Q: The target is a SnoaL-like domain-containing protein from Nocardiaceae, possibly one domain of it, and the binder is a nanobody.

Target: MMEFAAAADDAASVDEVVALFVDDAVFDMGGELHQGTSAIARYLQGARDAGFAGPAAGTRHIVTNCLVTVESNETASGQSEWMLIRSAADEAFPIVLSAGRYRDRYRRVDGVWRIAHRAVEY

Starting nanobody: EVQLLESGGGLVQPGGSLRLSCAASGRTSSIVSMAWFRQAPGKERELVSEIRKSGITDYADSVKGRFTISRDNSKNTLYLQMNSLKPEDTAVYYCNAFVAGHYPLKEYWGQGTLVTVSS

Folding the sequences together gives this model.
Amino acid sequence: MMEFAAAADDAASVDEVVALFVDDAVFDMGGELHQGTSAIARYLQGARDAGFAGPAAGTRHIVTNCLVTVESNETASGQSEWMLIRSAADEAFPIVLSAGRYRDRYRRVDGVWRIAHRAVEY
Amino acid sequence: EVQLLESGGGLVQPGGSLRLSCAASGRTSSIVSMAWFRQAPGKERELVSEIRKSGITDYADSVKGRFTISRDNSKNTLYLQMNSLKPEDTAVYYCNAFVAGHYPLKEYWGQGTLVTVSS
């Protein structure tokens, strides 16, 4: 149900990534909270500006060990492991830039599941 | 590490102006954006304006046309020029920086400076 990693890696703009969140979502970066779509967009744009995200960055999120628990018709929770790698066509080996865990809460809004809270542990 | 120190807050009448400053020190070359946030009593902290390393700026709708964000790279100082101030602009204003030397990005905050707009 979650397409954040692909959007973070490949989306043309931050707006496409922000669309995966509810309007009042919280993006919790190791205890630093980014509340609402404007704050989340600013963080995501910063990551793209720094070369950690976006189609030109040469980066890829690898997300594994996904567990999603549906709690009701309108709520769910999830956890997963992530690894951010960078590789270029002319490099012998990919470089691991960072790794961590997502702890998520999801909410169904107008028939679409979206991220209501994402805690990033790293 | 980056350290941020705000100044320039105070009491001003409606329609007045203030200029906030934020001196940045430390690993400032890794800053990818700087911003001003504000928090009014009993409300959540909100983004007021951002300036990216590229020079691109953005503003909350409530301050567009009245506030101007700028950065003096020679002094490592962020500014917020606030004109046509209204009572609803009363808040503690915080300087903020995103630093990219690693992923995930690290966020730094100043201690805040109080702006009061009152007759």

What is the site like?

A: It centres on a target helix carrying Arg42, Tyr43, Gly46 and Asp49. Strands contribute Met29, Glu32, Leu84 and Leu97, and loops add Phe52 and Tyr122. Both chains are numbered sequentially, without an antibody scheme. All structures and binding effects here come from computation, not measurement.

Q: Each mutant is compared with its parent, the best design so far. What does Phe98→Leu in CDR3 do?

A: The starting nanobody has no reliable pose, so Phe98's contacts are unknown. By the model, the mutant is far more likely to bind, and it becomes the parent. Leu98 rests against target Arg42 and Tyr43, suggesting that a smaller hydrophobic side chain fits the helix where a rigid ring does not.

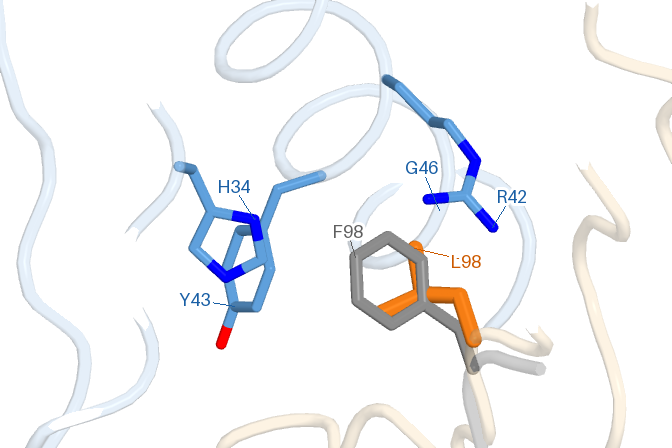
Phe98→Leu, with the old side chain gray, the new one orange, and target His34, Arg42, Tyr43 and Gly46 blue. Dashes in these pictures mark polar contacts in a single prediction; some don't hold up in repeat predictions, and the text doesn't count them.

Q: What about Arg52→Phe in CDR2?

A: Arg52 lies against target Gln45. Predicted binding becomes much less likely, and no dependable pose emerges. This polar stretch of helix may suit a flexible, charged side chain better than an aromatic one.

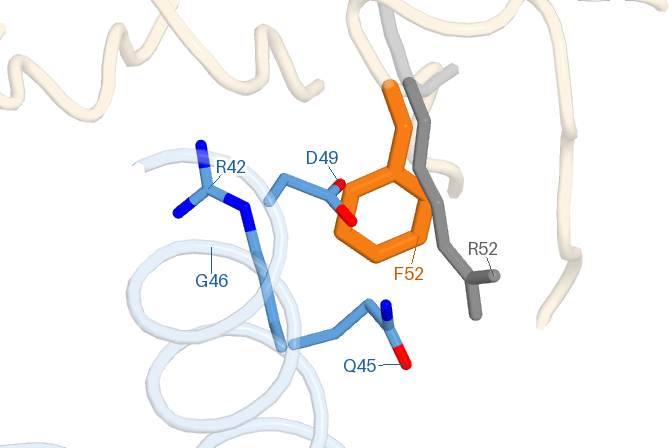
Arg52→Phe beside target Arg42, Gln45 and Asp49.

Q: And Leu105→Phe/Glu107→His in CDR3?

A: Leu105 nestles among target Tyr43, Gly46, Ala47 and Phe52, with a backbone hydrogen bond to Tyr43. Glu107 touches target His34, forms a salt bridge with Arg42, and makes a backbone hydrogen bond to Glu32, whose like charge sits close. The model finds this mutant far less likely to bind and cannot place it confidently. The phenyl ring may crowd the helix, but either mutation could be responsible.

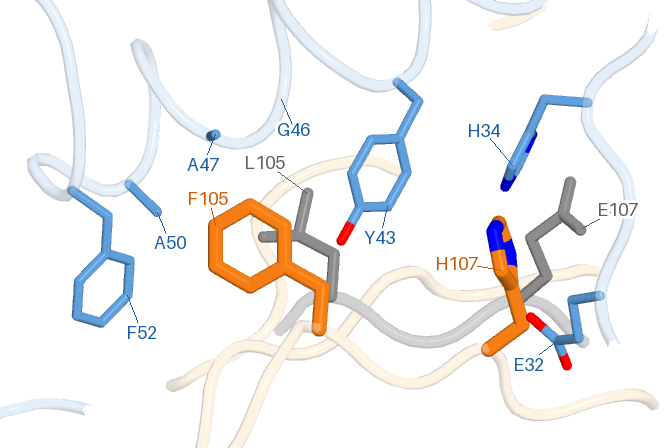
Leu105→Phe/Glu107→His with target Glu32, His34, Tyr43 and Phe52.

Q: How does Glu107→Lys fare?

A: Glu107 sits near both Glu32 and Arg42 of the target. Reversing its charge makes binding less likely in the model. Lys107 touches target Glu32 and His34 and hydrogen-bonds to the Leu33 backbone, but the salt bridge is gone. A positive charge near Arg42 may be unwelcome.

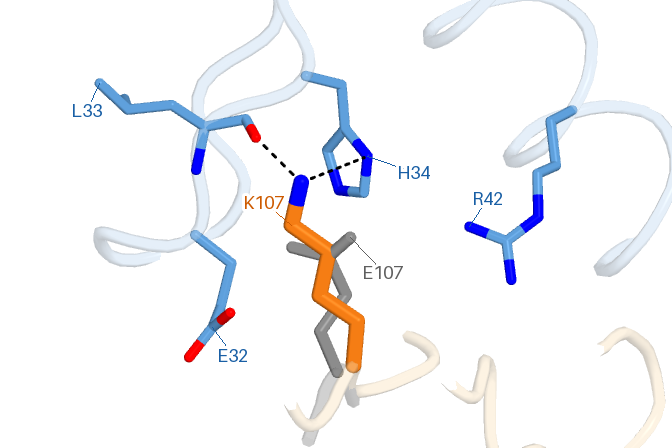
Glu107→Lys among target Glu32, Leu33, His34 and Arg42.

Q: What happens with Pro104→Ile/Glu107→Gly?

A: Pro104 leans on target Met29 and Tyr122, while Glu107 has that mix of attraction and repulsion. The mutant is predicted to be more likely to bind and becomes the parent, keeping Leu98. Ile104 has the same partners as proline, and Gly107 retains only the backbone bond to target Glu32.

Elsewhere, binder Arg52 gains a salt bridge with target Asp49, binder Ala100 meets target Phe52, and binder His102 hydrogen-bonds to the target's Leu97 backbone. Binder Tyr103 loses contact with target Trp82. Less repulsion or a freer loop could explain the gain, but neither mutation can be credited alone.

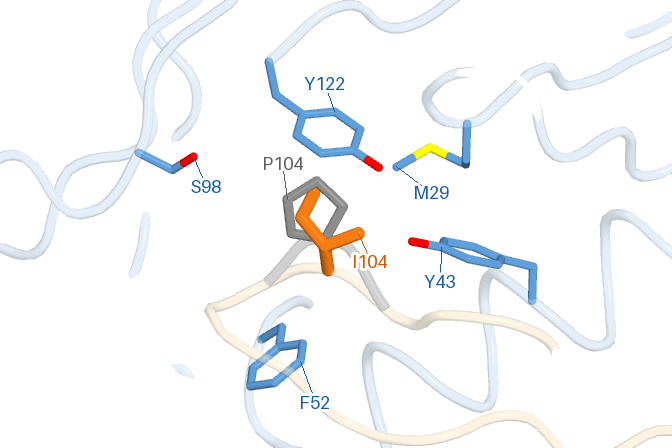
Pro104→Ile near target Met29, Tyr43 and Tyr122.

Q: What about Ser33→Trp in CDR1?

A: Ser33 hydrogen-bonds to target Arg42 through both backbone and side chain. With tryptophan, modelled binding is far less likely and the pose is uncertain. The hydroxyl is lost, and the large ring probably lacks room.

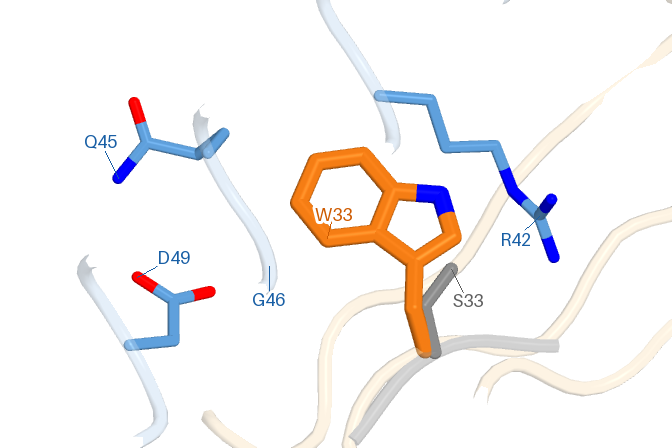
Ser33→Trp beside target Arg42, Gln45 and Gly46.

Q: And Leu105→Pro?

A: Leu105 sits against the target helix and Phe52, its backbone bonded to Tyr43. The predicted chance of binding falls sharply, with no convincing pose. Proline shortens the side chain, restricts the backbone and removes its NH, any of which could spoil the fit.

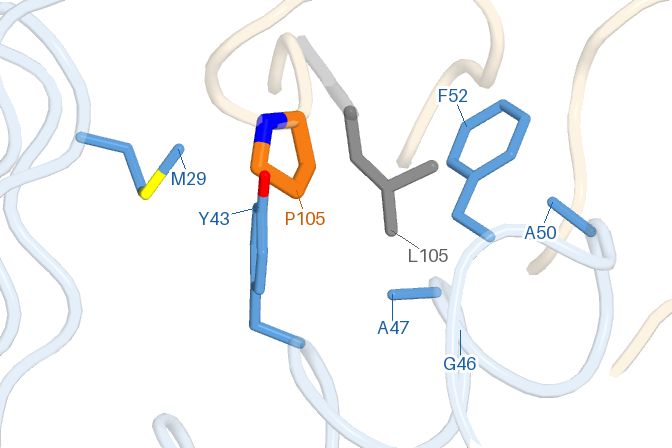
Leu105→Pro laid onto the parent's pose, near target Tyr43, Gly46, Ala47 and Phe52.

Q: What does Ile104→Tyr do?

A: Ile104 touches target Met29 and Tyr122. By the model, the mutant is about as likely to bind, so the parent stays. Tyr104 keeps target Tyr122 and hydrogen-bonds to Ser98, but leaves Met29. Binder His102 loses its bond to target Leu97, and binder Tyr103 its contact with target Leu84. Gains and losses may cancel.

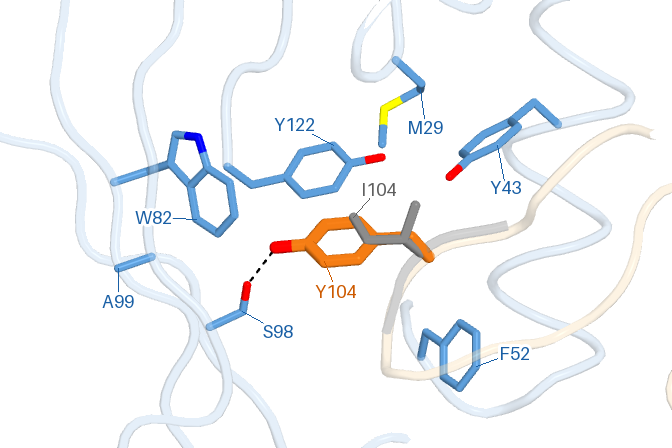
Ile104→Tyr with target Met29, Ser98 and Tyr122.

Q: How about Gly101→Phe in CDR3?

A: Gly101 only grazes target Phe52. The computed likelihood of binding hardly moves, and the parent is kept. Phe101 finds no lasting partner, and binder His102 loses its bond to target Leu97. The ring seems to add nothing to the interface.

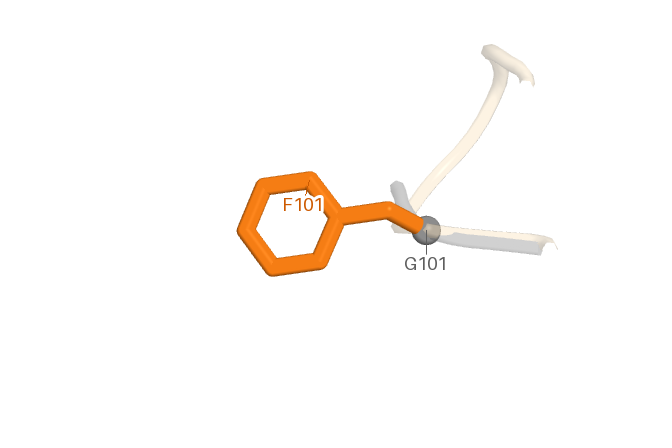
Gly101→Phe, with no target residue close enough to draw.

Q: And Ala100→Glu/Gly101→Phe?

A: Ala100 rests on target Phe52, which Gly101 brushes. The model rates binding about equally likely, so neither mutation is carried forward. Glu100 touches target Ala50 and Phe52, while Phe101 again has no steady contact. The binder's His102 bond disappears, as does Leu105's contact with target Ala47. Position 100 may be exposed enough to accept a charge.

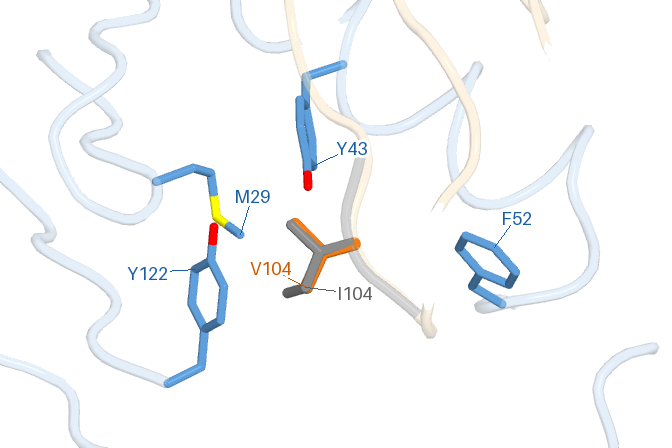
Ala100→Glu/Gly101→Phe near target Ala50 and Phe52.

Q: What about Ile104→Val?

A: Ile104 lies on target Met29 and Tyr122. Trimming it leaves predicted binding essentially as likely, and the parent stands. Val104 reaches both partners, so the extra carbon appears dispensable.

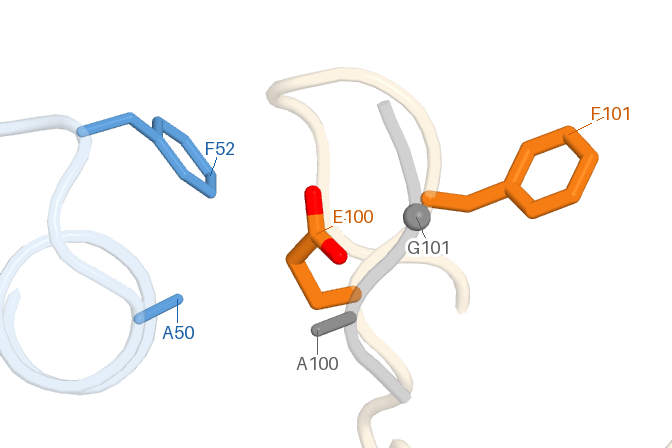
Ile104→Val beside target Met29 and Tyr122.

Q: What happens with Ala35→Arg/Arg52→Thr?

A: Ala35, in CDR1, touches target Arg42, and Arg52 meets target Gln45 and pairs with Asp49. This mutant is much less likely to bind, according to the model, and has no reliable placement. Arg35 may crowd and repel target Arg42, while threonine cannot form the salt bridge. Their effects cannot be separated.

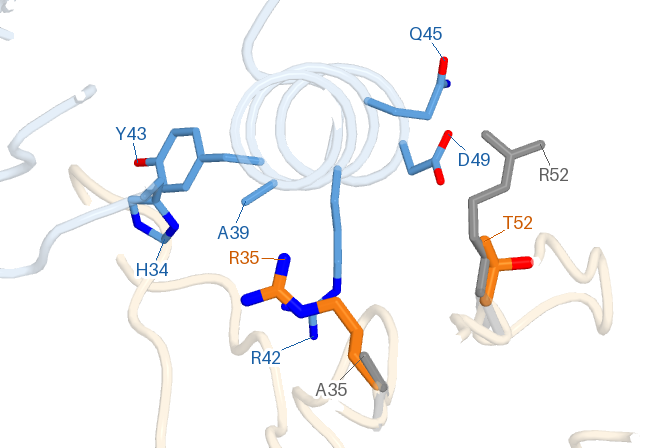
Ala35→Arg/Arg52→Thr laid onto the parent's pose, near target Arg42, Gln45 and Asp49.

Q: And Val32→Tyr in CDR1?

A: Val32 sits over target Gly46. Binding becomes far less likely in the prediction, with no trustworthy pose. Glycine lets a neighbour approach the helix closely, probably too closely for tyrosine.

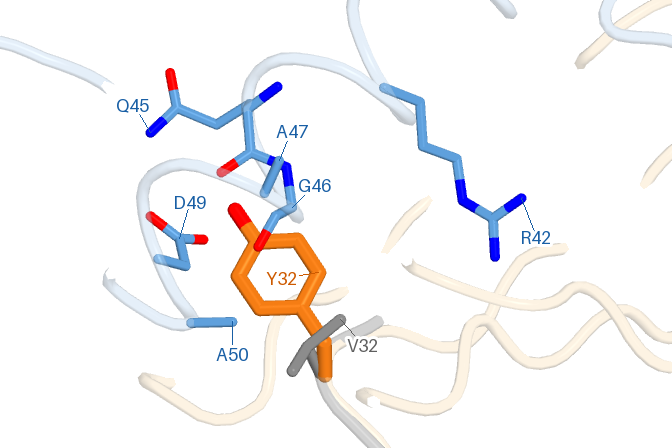
Val32→Tyr overlaid on the parent's pose, near target Gln45, Gly46 and Asp49.

Q: How does Glu50→Gln/Tyr103→Leu fare?

A: Glu50, in CDR2, forms a salt bridge with target Arg42. Tyr103, in CDR3, covers target Phe52, Leu84 and Leu97. The model makes binding much less likely and offers no confident arrangement. Losing the charge, the broad aromatic surface, or both could account for it.

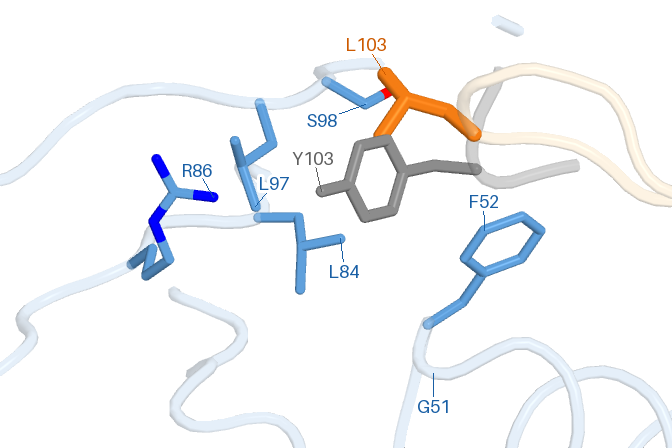
Tyr103→Leu laid onto the parent's pose, with target Phe52, Leu84 and Leu97.

Q: What about Arg52→Lys/Asn96→Phe?

A: Arg52 contacts target Gln45 and Asp49, and Asn96, in CDR3, hydrogen-bonds to target Arg42. The modelled chance of binding drops steeply, leaving the pose unresolved. Lysine keeps the charge with less reach, while phenylalanine replaces a hydrogen-bonding group with bulk. Either might matter.

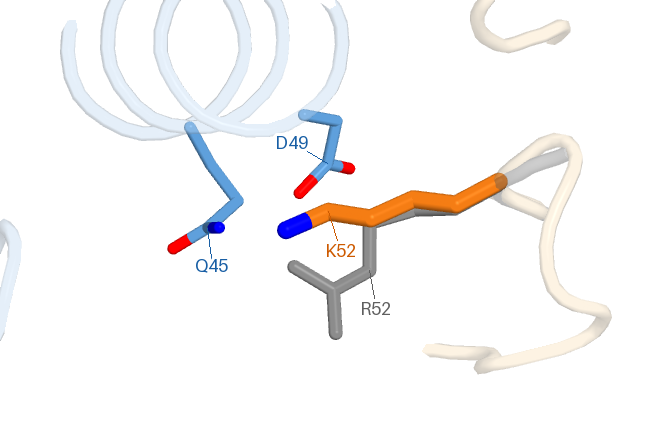
Arg52→Lys overlaid on the parent's pose, beside target Gln45 and Asp49.

Q: And Ile104→Phe/Gly107→His?

A: Ile104 touches target Met29 and Tyr122, and Gly107's backbone bonds to target Glu32. The mutant is far less likely to bind, by the model, and cannot be placed reliably. Since tyrosine is tolerated at 104, suspicion falls on His107, though no mutant isolates it.

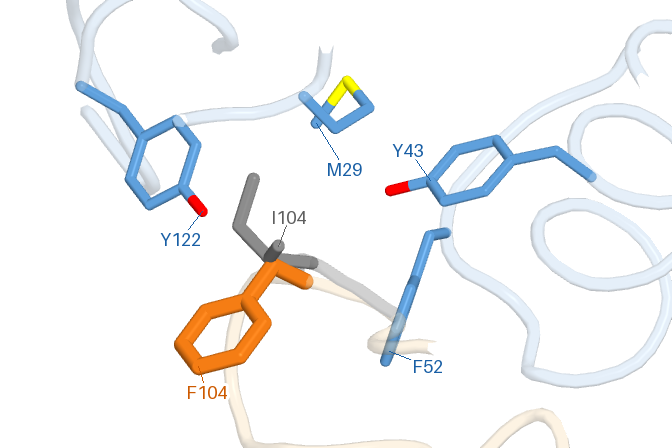
Ile104→Phe laid onto the parent's pose, near target Met29 and Tyr122.

Q: Which design is best overall?

A: It is Phe98→Leu/Pro104→Ile/Glu107→Gly, predicted to be far more likely to bind than the start, with moderate confidence in its interface.

Final nanobody: EVQLLESGGGLVQPGGSLRLSCAASGRTSSIVSMAWFRQAPGKERELVSEIRKSGITDYADSVKGRFTISRDNSKNTLYLQMNSLKPEDTAVYYCNALVAGHYILKGYWGQGTLVTVSS

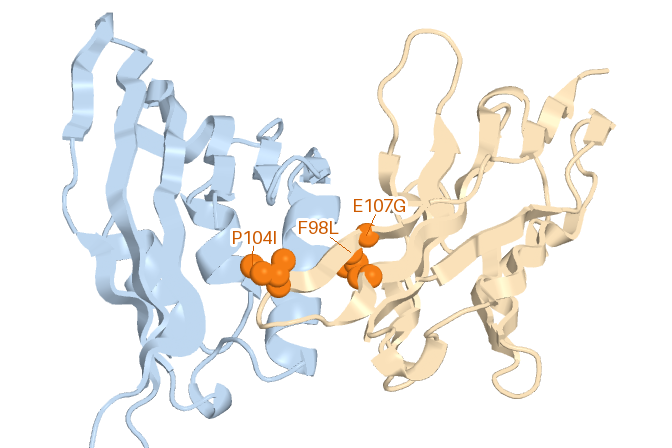
The final complex, with the target pale blue, the binder pale orange and the mutated side chains as orange spheres.

Q: What does this target want from a binder?

A: The predictions favor surrounding target Arg42 with an acid at binder position 50, hydrogen-bonding Ser33 and Asn96, and nonpolar Ala35, Leu98 and framework Leu47. Along the same helix, they favor compact Val32 over target Gly46 and Arg52 paired with target Asp49.

The binder's CDR3 supplies hydrophobic contact through aromatic Tyr103, Leu105 and position 104, where isoleucine, valine and tyrosine fare alike. Its Lys106 forms a salt bridge with target Glu32, which the Gly107 backbone also engages. Several of these preferences rest only on contacts or paired mutations.

Extra bulk at binder positions 100 and 101 brings no predicted benefit. The model argues against the aromatic replacements at 32, 33 and 52, phenylalanine at 98, proline at 105, and lysine, or possibly histidine, at 107.